User: The target is an ABM domain-containing protein with this sequence: MEKTSVIRMWITNKKTREITAAMNESMVAFLSVAAENGCIGSTFAEDEERIIVYTMWSDEMTLENFRSSKEYQSHEGNIIQSFVAAGFEIPDDILFNSTATILFSN

The starting binder is a nanobody with this sequence: EVQLLESGGGEVQPGGSLRLSCAASGFTISSYWMHWYRQAPGKQREWVSTILTSGGTVYAESVKGRFTISRDNAKNTLYLQMSSLRAEDTAVYYCARLSPDRQKIDVWGQGTLVTVKP

The predicted pose of the binder on its target:
């Protein structure tokens, strides 16, 4: 299968909420594990309206293998529990949860 | 064919308990986030609880401490154990599957009626 570099986007509606310590801790732990599993770059960011997470991968199969793993699912669960504890509503506050082809990156 | 079928609804007195079941077919429930929703007469459908693929559980504030979501992966069945029931819990209860992209509910059950008599 031909390799295609991809970005995984998870973008949520922040509304009036703030990033809590639990959200920060669970996300950083997840992104650290993603790096151990083939993630070549990541961003955890916010603006006034959104919380934005990107992970970058050299090929989609590596991402999909990680996403199907029990390790991924455990960390995903910790993130969701922390977001719901801060008042996020699922799925209503998920704006993007998708994969896109990387056309250029440094 | 992907289907969800709820059962276990009925009438109960305030303070009582019920256990709802949701039998899934055509997919493996442990591979999806699974939810309970409810809709009281004349109201919008509201989220009640979620069980994640990891087994982690989350609850709406109105039911926390009274309701427990669980699943039996061998039976491919989702459960909602309800206790300390109140009149405001009267509703049709639906089980639901979250789409793999986490953006929408892509499968709904037909619902089961829970009536808490005043």
């Amino acid at each position: 299968m031909e390799k295609t570099s991809v970005i995984r986007m998870w973008i949520t509606n922040k509304k009036t909420r703030e990033i809590t310590a639990a959200m920060n801790e669970s996300m950083v732990a997840f992104l650290s594990v993603a790096a151990e599993n083939g993630c070549i770059g990541s961003t955890f960011a916010e603006d006034e309206e959104r919380i934005i997470v990107y992970t970058m991968w050299s090929d989609e199969m590596t991402l999909e293998n990680f996403r199907s793993s029990k390790e991924y699912q455990s960390h995903e669960g910790n993130i969701i529990q922390s977001f719901v504890a801060a008042g996020f509503e699922i799925p209503d506050d998920i704006l993007f949860n998708s994969t896109a082809t990387i056309l250029f990156s440094n | 064919e992907v289907q969800l079928l709820e059962s276990g609804g009925g009438e109960v007195q305030p303070g009582g308990s019920l256990r709802l079941s949701c039998a899934a077919s055509g997919f493996t429930i442990s591979s999806y986030w699974m939810h309970w929703y409810r809709q009281a007469p004349g109201k919008q459908r509201e989220w009640v609880s979620t069980i994640l693929t990891s087994g982690g559980t989350v609850y709406a504030e109105s039911v926390k401490g009274r309701f427990t979501i669980s699943r039996d992966n061998a039976k491919n069945t989702l459960y909602l154990q309800m206790s300390s029931l109140r009149a405001e819990d009267t509703a049709v209860y639906y089980c639901a599957r979250l789409s793999p992209d986490r953006q929408k509910i892509d499968v709904w059950g037909q619902g089961t009626l829970v009536t808490v008599k005043p």

What is the site like?

Expert: On the target, a helical stretch presents Gln73, Glu76, Gly77, Ile80, Gln81 and Val84. Loop residues Phe88, Glu89, Ile90, Pro91 and Ile94 lead into a strand carrying Leu95, Phe96 and Asn97. Numbering is sequential along each chain, with no antibody scheme. All structures and binding changes here come from computation, not measurement. The starting nanobody has no reliable predicted placement on the target.

User: Compare the G56T mutant with the starting design: which is predicted to bind more tightly?

Expert: The mutant, by a wide margin, so it becomes the current lead. Gly56 in the binder's CDR2 has no side chain, whereas Thr56 rests against target Gly77 and Gln81 in a complex that is now well defined. A glycine leaves room on a helix surface, and threonine plausibly fills it while also stiffening the binder's loop.

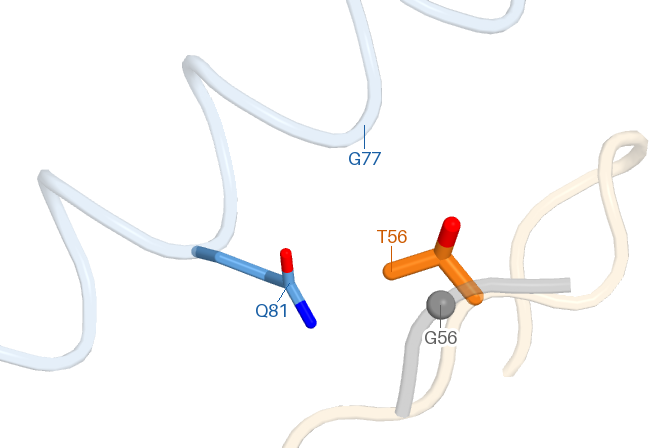
G56T beside target Gly77 and Gln81, with the old side chain gray, the new one orange and target residues blue. Throughout, dashed lines are the polar contacts of just the one model drawn; some don't hold up in repeat predictions, and the text doesn't count them.

User: I'm tempted to drop T50K from the panel. Would that mean missing a better binder?

Expert: No, drop it; predicted binding declines steeply. Thr50 in CDR2 has no consistent contact with the target, yet with lysine there the nanobody cannot be reliably placed. A long, charged side chain may be hard to accommodate near the target's nonpolar Ile80, Ile90 and Pro91.

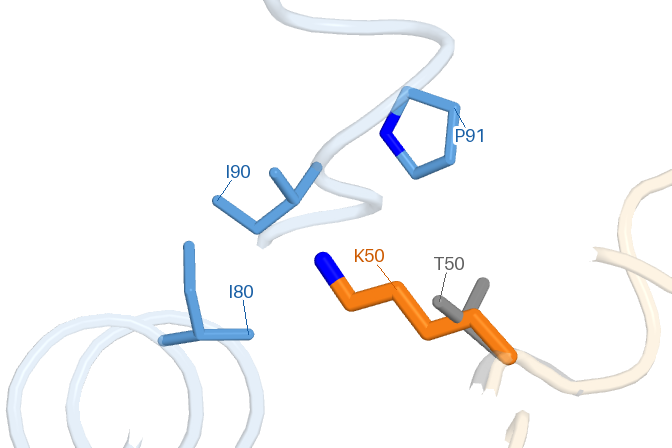
T50K laid onto the earlier design's pose, with target Ile80, Ile90 and Pro91.

User: Is T56A a favourable change for binding?

Expert: No, it is predicted to be unfavourable. Where Thr56 sits against target Gly77 and Gln81, alanine only grazes Gly77, probably being too small to fill the space. Binder Tyr37 also trades its hydrogen bond with target Asp92 for one to the Ile90 backbone, while binder His35 and Trp47 lose contact with target Pro91 and Glu89, respectively. Thr56 stays.

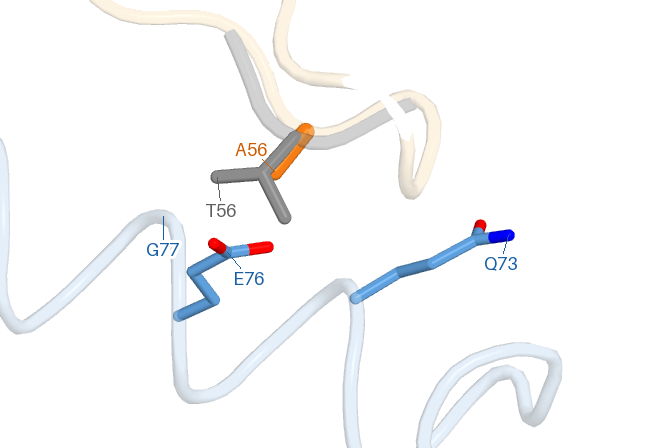
T56A with the old binder laid onto the new pose, showing target Gln73, Glu76 and Gly77.

User: True or false: with V58L, the nanobody no longer binds as well as the current lead.

Expert: True, it is predicted to bind far less well. Val58 in CDR2 nestles among Ile80, Gln81 and Val84 of the target helix, and leucine leaves no convincing complex. Both side chains are hydrophobic, so the likely problem is shape: leucine reaches farther and branches at a different carbon.

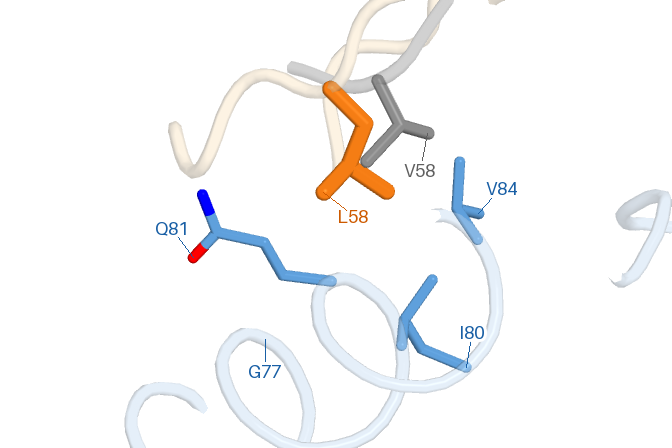
V58L with target Gly77, Ile80, Gln81 and Val84.

User: Is the V58S/D101A/Q103H mutant going to bind worse?

Expert: Yes, much worse in the prediction, with no dependable placement. It replaces Val58 against the helix and two CDR3 residues: Asp101, with backbone hydrogen bonding to target Arg8 and Asn97, and Gln103, which skims target Ile94 through Ser98. Losing valine's nonpolar surface could matter, but the three edits cannot be judged separately.

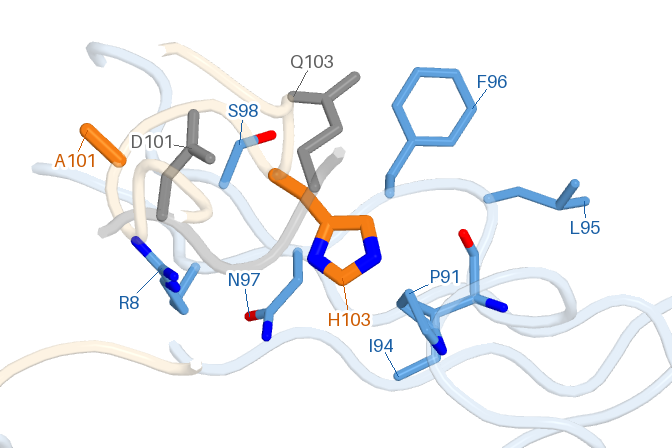
Q103H and D101A with target Arg8, Pro91 and Ile94 through Ser98.

User: Which binds more tightly, the R102K mutant or the current lead?

Expert: The mutant is predicted to, and R102K is carried forward alongside G56T. At this CDR3 position, both arginine and lysine form a salt bridge with target Glu76, lie against Asn97 and sit near the positive Arg67. A backbone hydrogen bond to Asn97 disappears, as does the contact of binder Ser54 with target Gln73, so the contacts do not explain the gain.

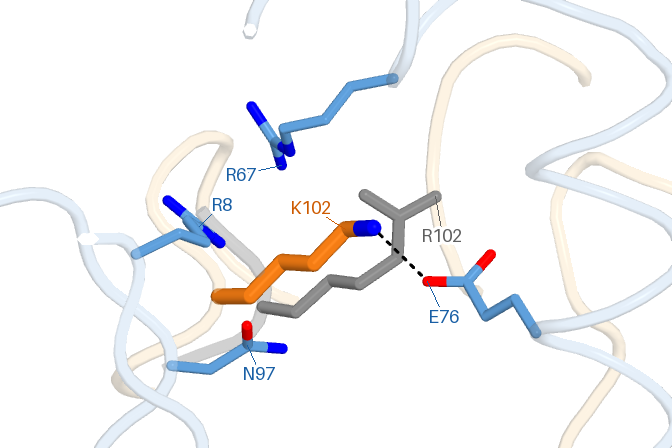
R102K with target Arg8, Arg67, Glu76 and Asn97.

User: Would dropping Q103S mean missing a better binder?

Expert: No, computed binding declines. Binder Gln103 lightly brushes target Leu95 through Ser98, while serine only grazes Ile94, and binder Trp47 loses its contact with target Ile90. Glutamine's greater reach may help CDR3 meet the strand.

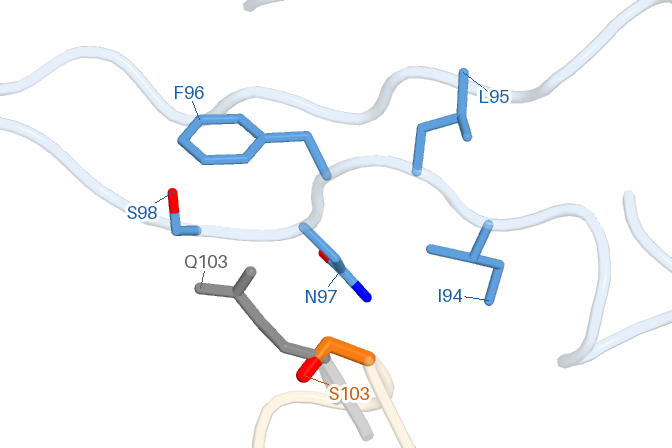
Q103S with target Ile94 through Ser98.

User: Could you say whether K102H is favourable?

Expert: It is unfavourable for predicted binding. Histidine still lies against target Asn97 and avoids the like-charge pairing with Arg67, but lacks lysine's salt bridge to Glu76. Being shorter and mostly neutral, it seems to give up more than it gains in this setting.

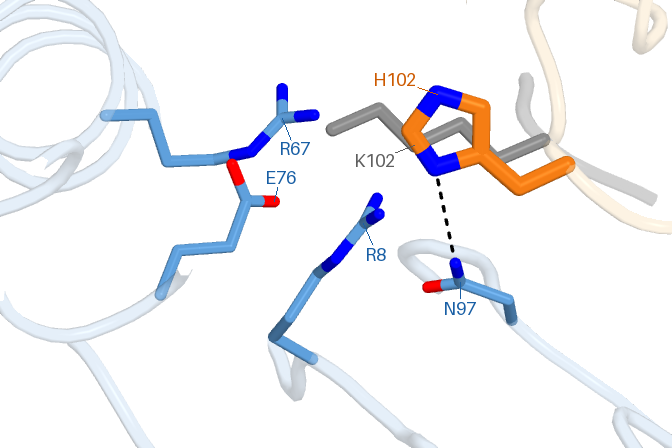
K102H with target Arg8, Arg67, Glu76 and Asn97.

User: True or false: D101H leaves the binder weaker than the current lead.

Expert: True, it is expected to be far weaker. In the current lead, Asp101 makes only glancing contact with target Arg8 and Asn97, yet histidine leaves the binding mode unresolved. Such light contacts hardly account for that. Aspartate's negative charge, or its influence on CDR3 shape, may be what matters.

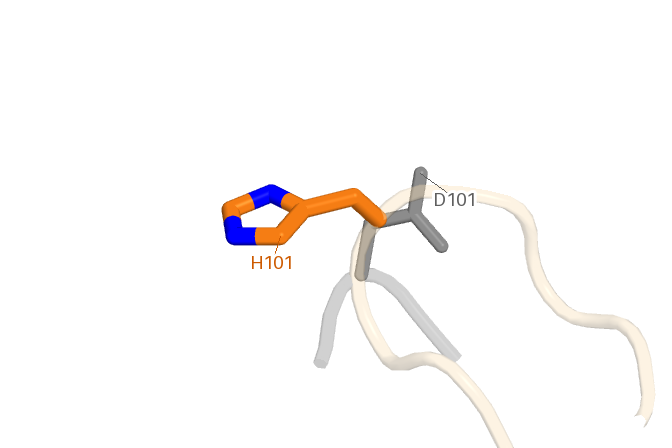
D101H, with no target residue close enough to be drawn.

User: Is W33R going to bind worse?

Expert: Yes, modelled binding is far worse. Trp33 in CDR1 spreads across target Glu76, Ile80 and Ile90, linking helix and loop. With arginine, no credible complex emerges. A flexible, charged chain is presumably a poor substitute for a broad ring over the isoleucines, even with a glutamate nearby.

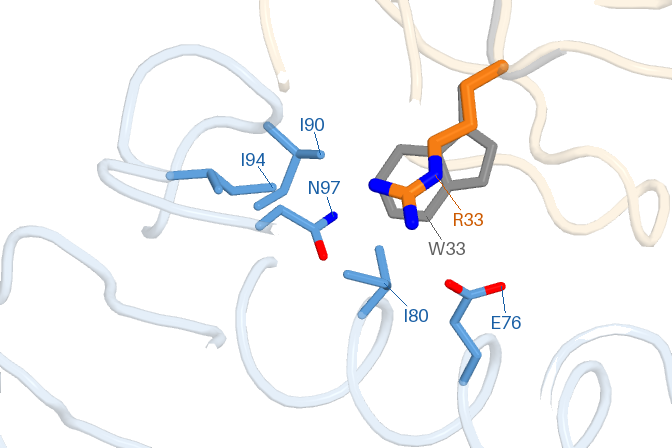
W33R laid onto the earlier design's pose, with target Glu76, Ile80, Ile90, Ile94 and Asn97.

User: Compare H35G/L52V/K102H with the current lead: which binds more tightly?

Expert: The triple mutant, according to the prediction, and it becomes the current lead. Each edited residue actually gives up contact. In CDR1, Gly35 loses histidine's packing against target Pro91; in CDR2, Val52 loses leucine's against target Ile80. His102 lacks the salt bridge and only brushes target Glu76, Pro91, Ile94 and Asn97.

The gains lie elsewhere. Binder framework residue Tyr37 leaves target Asp92 to hydrogen-bond with the Ile90 backbone and rest on Pro91. Binder Thr50 now meets Ile90, although binder Trp47 loses its hydrogen bond to that residue's backbone. Smaller side chains may let the target loop settle differently. Since K102H alone is unfavourable, the benefit probably depends on one or both of its companions, but neither is tested alone.

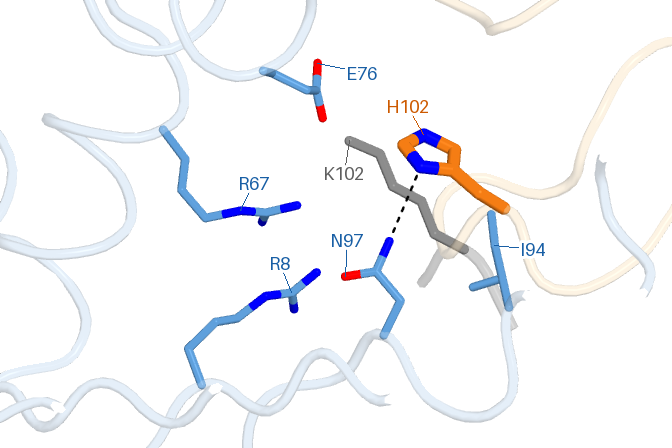
K102H in the triple mutant, with target Arg8, Arg67, Glu76, Ile94 and Asn97.

User: If I drop S54Y/H102N/Q103F, do I miss a better binder?

Expert: No, predicted binding falls sharply and the placement becomes uncertain. In the current lead, Ser54 in CDR2 touches target Gln73, His102 makes only light contacts, and Gln103 hydrogen-bonds to the target's Leu95 backbone while lying along Phe96 and Asn97. A phenylalanine side chain cannot make that bond, and two new rings might crowd the interface, but no single edit can be blamed.

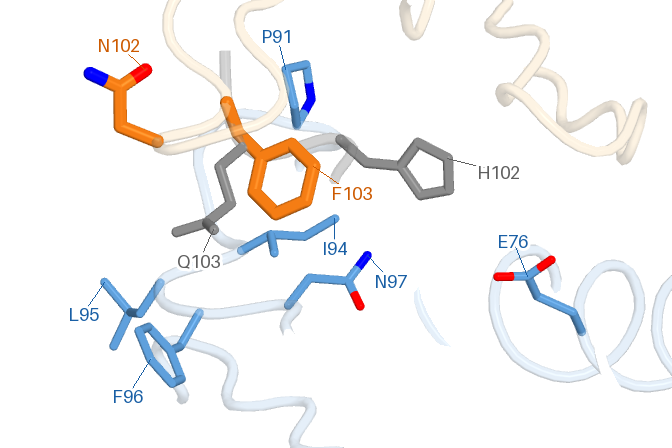
Q103F and H102N with target Glu76, Pro91 and Ile94 through Asn97.

User: Is W33V a favourable change?

Expert: No, it is predicted to be strongly unfavourable. Binder Trp33 still covers target Glu76, Ile80 and Ile90 in the current lead, and valine yields no trustworthy complex. Hydrophobicity alone appears insufficient, as valine is probably too small to span helix and loop.

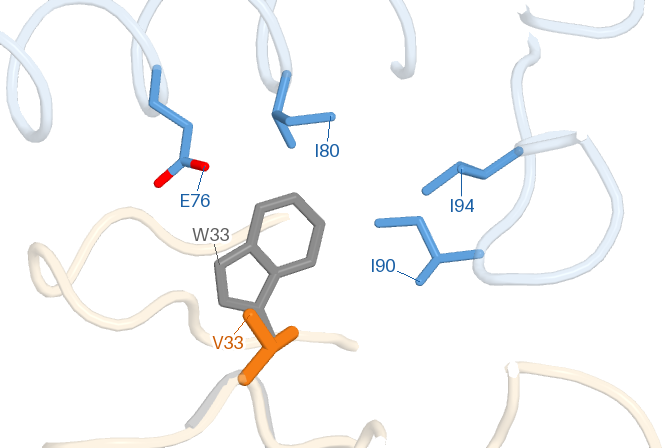
W33V laid onto the earlier design's pose, with target Glu76, Ile80, Ile90 and Ile94.

User: True or false: with T57H, the nanobody no longer binds as well.

Expert: False; it is predicted to bind about as well. Threonine and histidine alike only skim target Gln81, suggesting that this CDR2 position contributes little despite lying between Thr56 and Val58. The current lead keeps Thr57.

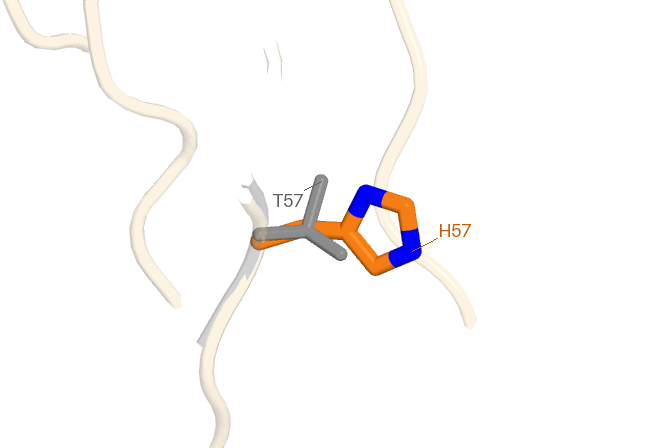
T57H, with no target residue near enough to be drawn.

User: Will the S54H mutant bind worse?

Expert: No, about equally in the model. Histidine keeps serine's contact with target Gln73 and adds a hydrogen bond to its backbone. That bond may merely replace one to water, leaving little net benefit. The edit is not carried forward.

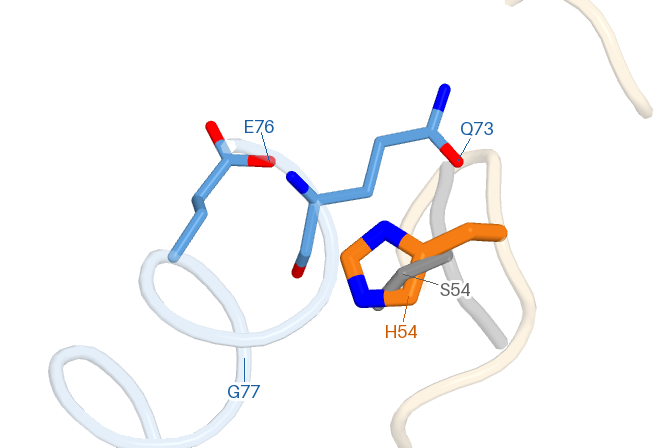
S54H with target Gln73, Glu76 and Gly77.

User: Between W33Y and the current lead, which binds more tightly?

Expert: The current lead, by a large predicted margin. Tyrosine retains contact with target Glu76 and Ile80 and adds a hydrogen bond to Glu76, but loses tryptophan's contact with Ile90. Binder Trp47 also comes away from target Glu89 and Ile90, and binder Thr50 from Ile90. The larger ring system seems to support packing around the target loop, which the new bond cannot make up for.

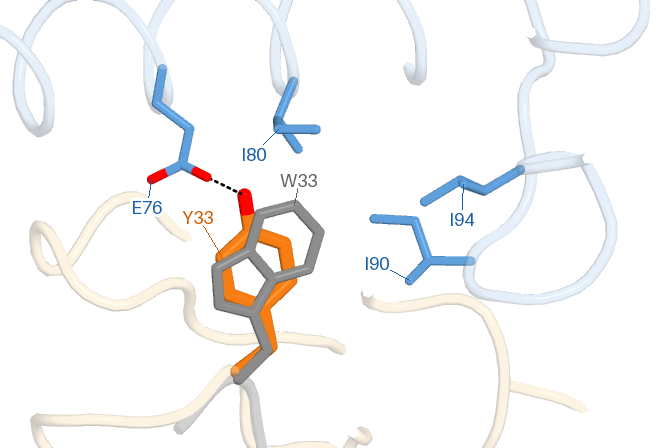
W33Y with target Glu76, Ile80, Ile90 and Ile94.

User: I'm tempted to drop V58Q. Would I be missing a better binder?

Expert: No, expected binding is far poorer. Valine's fit against target Ile80, Gln81 and Val84 gives way to an uncertain placement. Glutamine is longer and polar, and together with the leucine result this points to a need for a compact, nonpolar side chain.

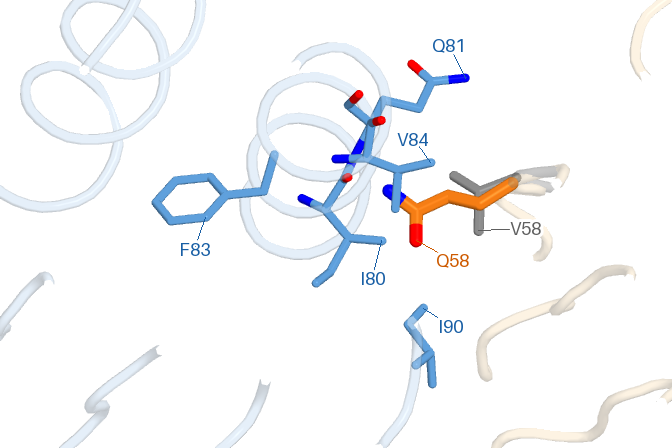
V58Q laid onto the earlier design's pose, with target Ile80, Gln81, Phe83, Val84 and Ile90.

User: Which design is best overall?

Expert: The one carrying H35G/L52V/G56T/R102H relative to the start. It has a confidently modelled interface and is predicted to bind far better than the starting nanobody. Its sequence is: EVQLLESGGGEVQPGGSLRLSCAASGFTISSYWMGWYRQAPGKQREWVSTIVTSGTTVYAESVKGRFTISRDNAKNTLYLQMSSLRAEDTAVYYCARLSPDHQKIDVWGQGTLVTVKP

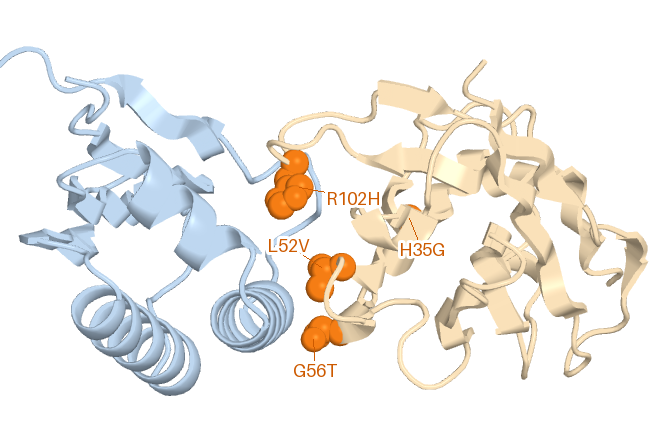
The whole final complex, with the target pale blue, the binder pale orange and side chains that differ from the start as orange spheres.

User: What does this target want from a binder?

Expert: Along the target helix, the predictions favour compact, branched side chains: binder Thr56 over Gly77 and Gln81, and binder Val58 against Ile80, Gln81 and Val84. Between helix and loop they favour tryptophan at binder position 33, above arginine, valine or even tyrosine.

The target loop is held mostly by aromatic and nonpolar surfaces. Binder Trp47, Thr50 and Leu98 meet target Ile90, while binder Tyr37 and Ile105 meet Pro91, with Tyr37 also bonding to the Ile90 backbone. Of these, only position 50 is probed by an edit. At the strand, the predictions favour keeping binder Asp101 against target Asn97, and binder Gln103 for its long polar reach to the Leu95 backbone.

Binder positions 54 and 57 tolerate histidine without benefit, while Gly35, Val52 and His102 are supported only as a set. The predictions argue against lysine at 50, longer side chains at 58, histidine at 101, and shrinking 33, 56 or 103.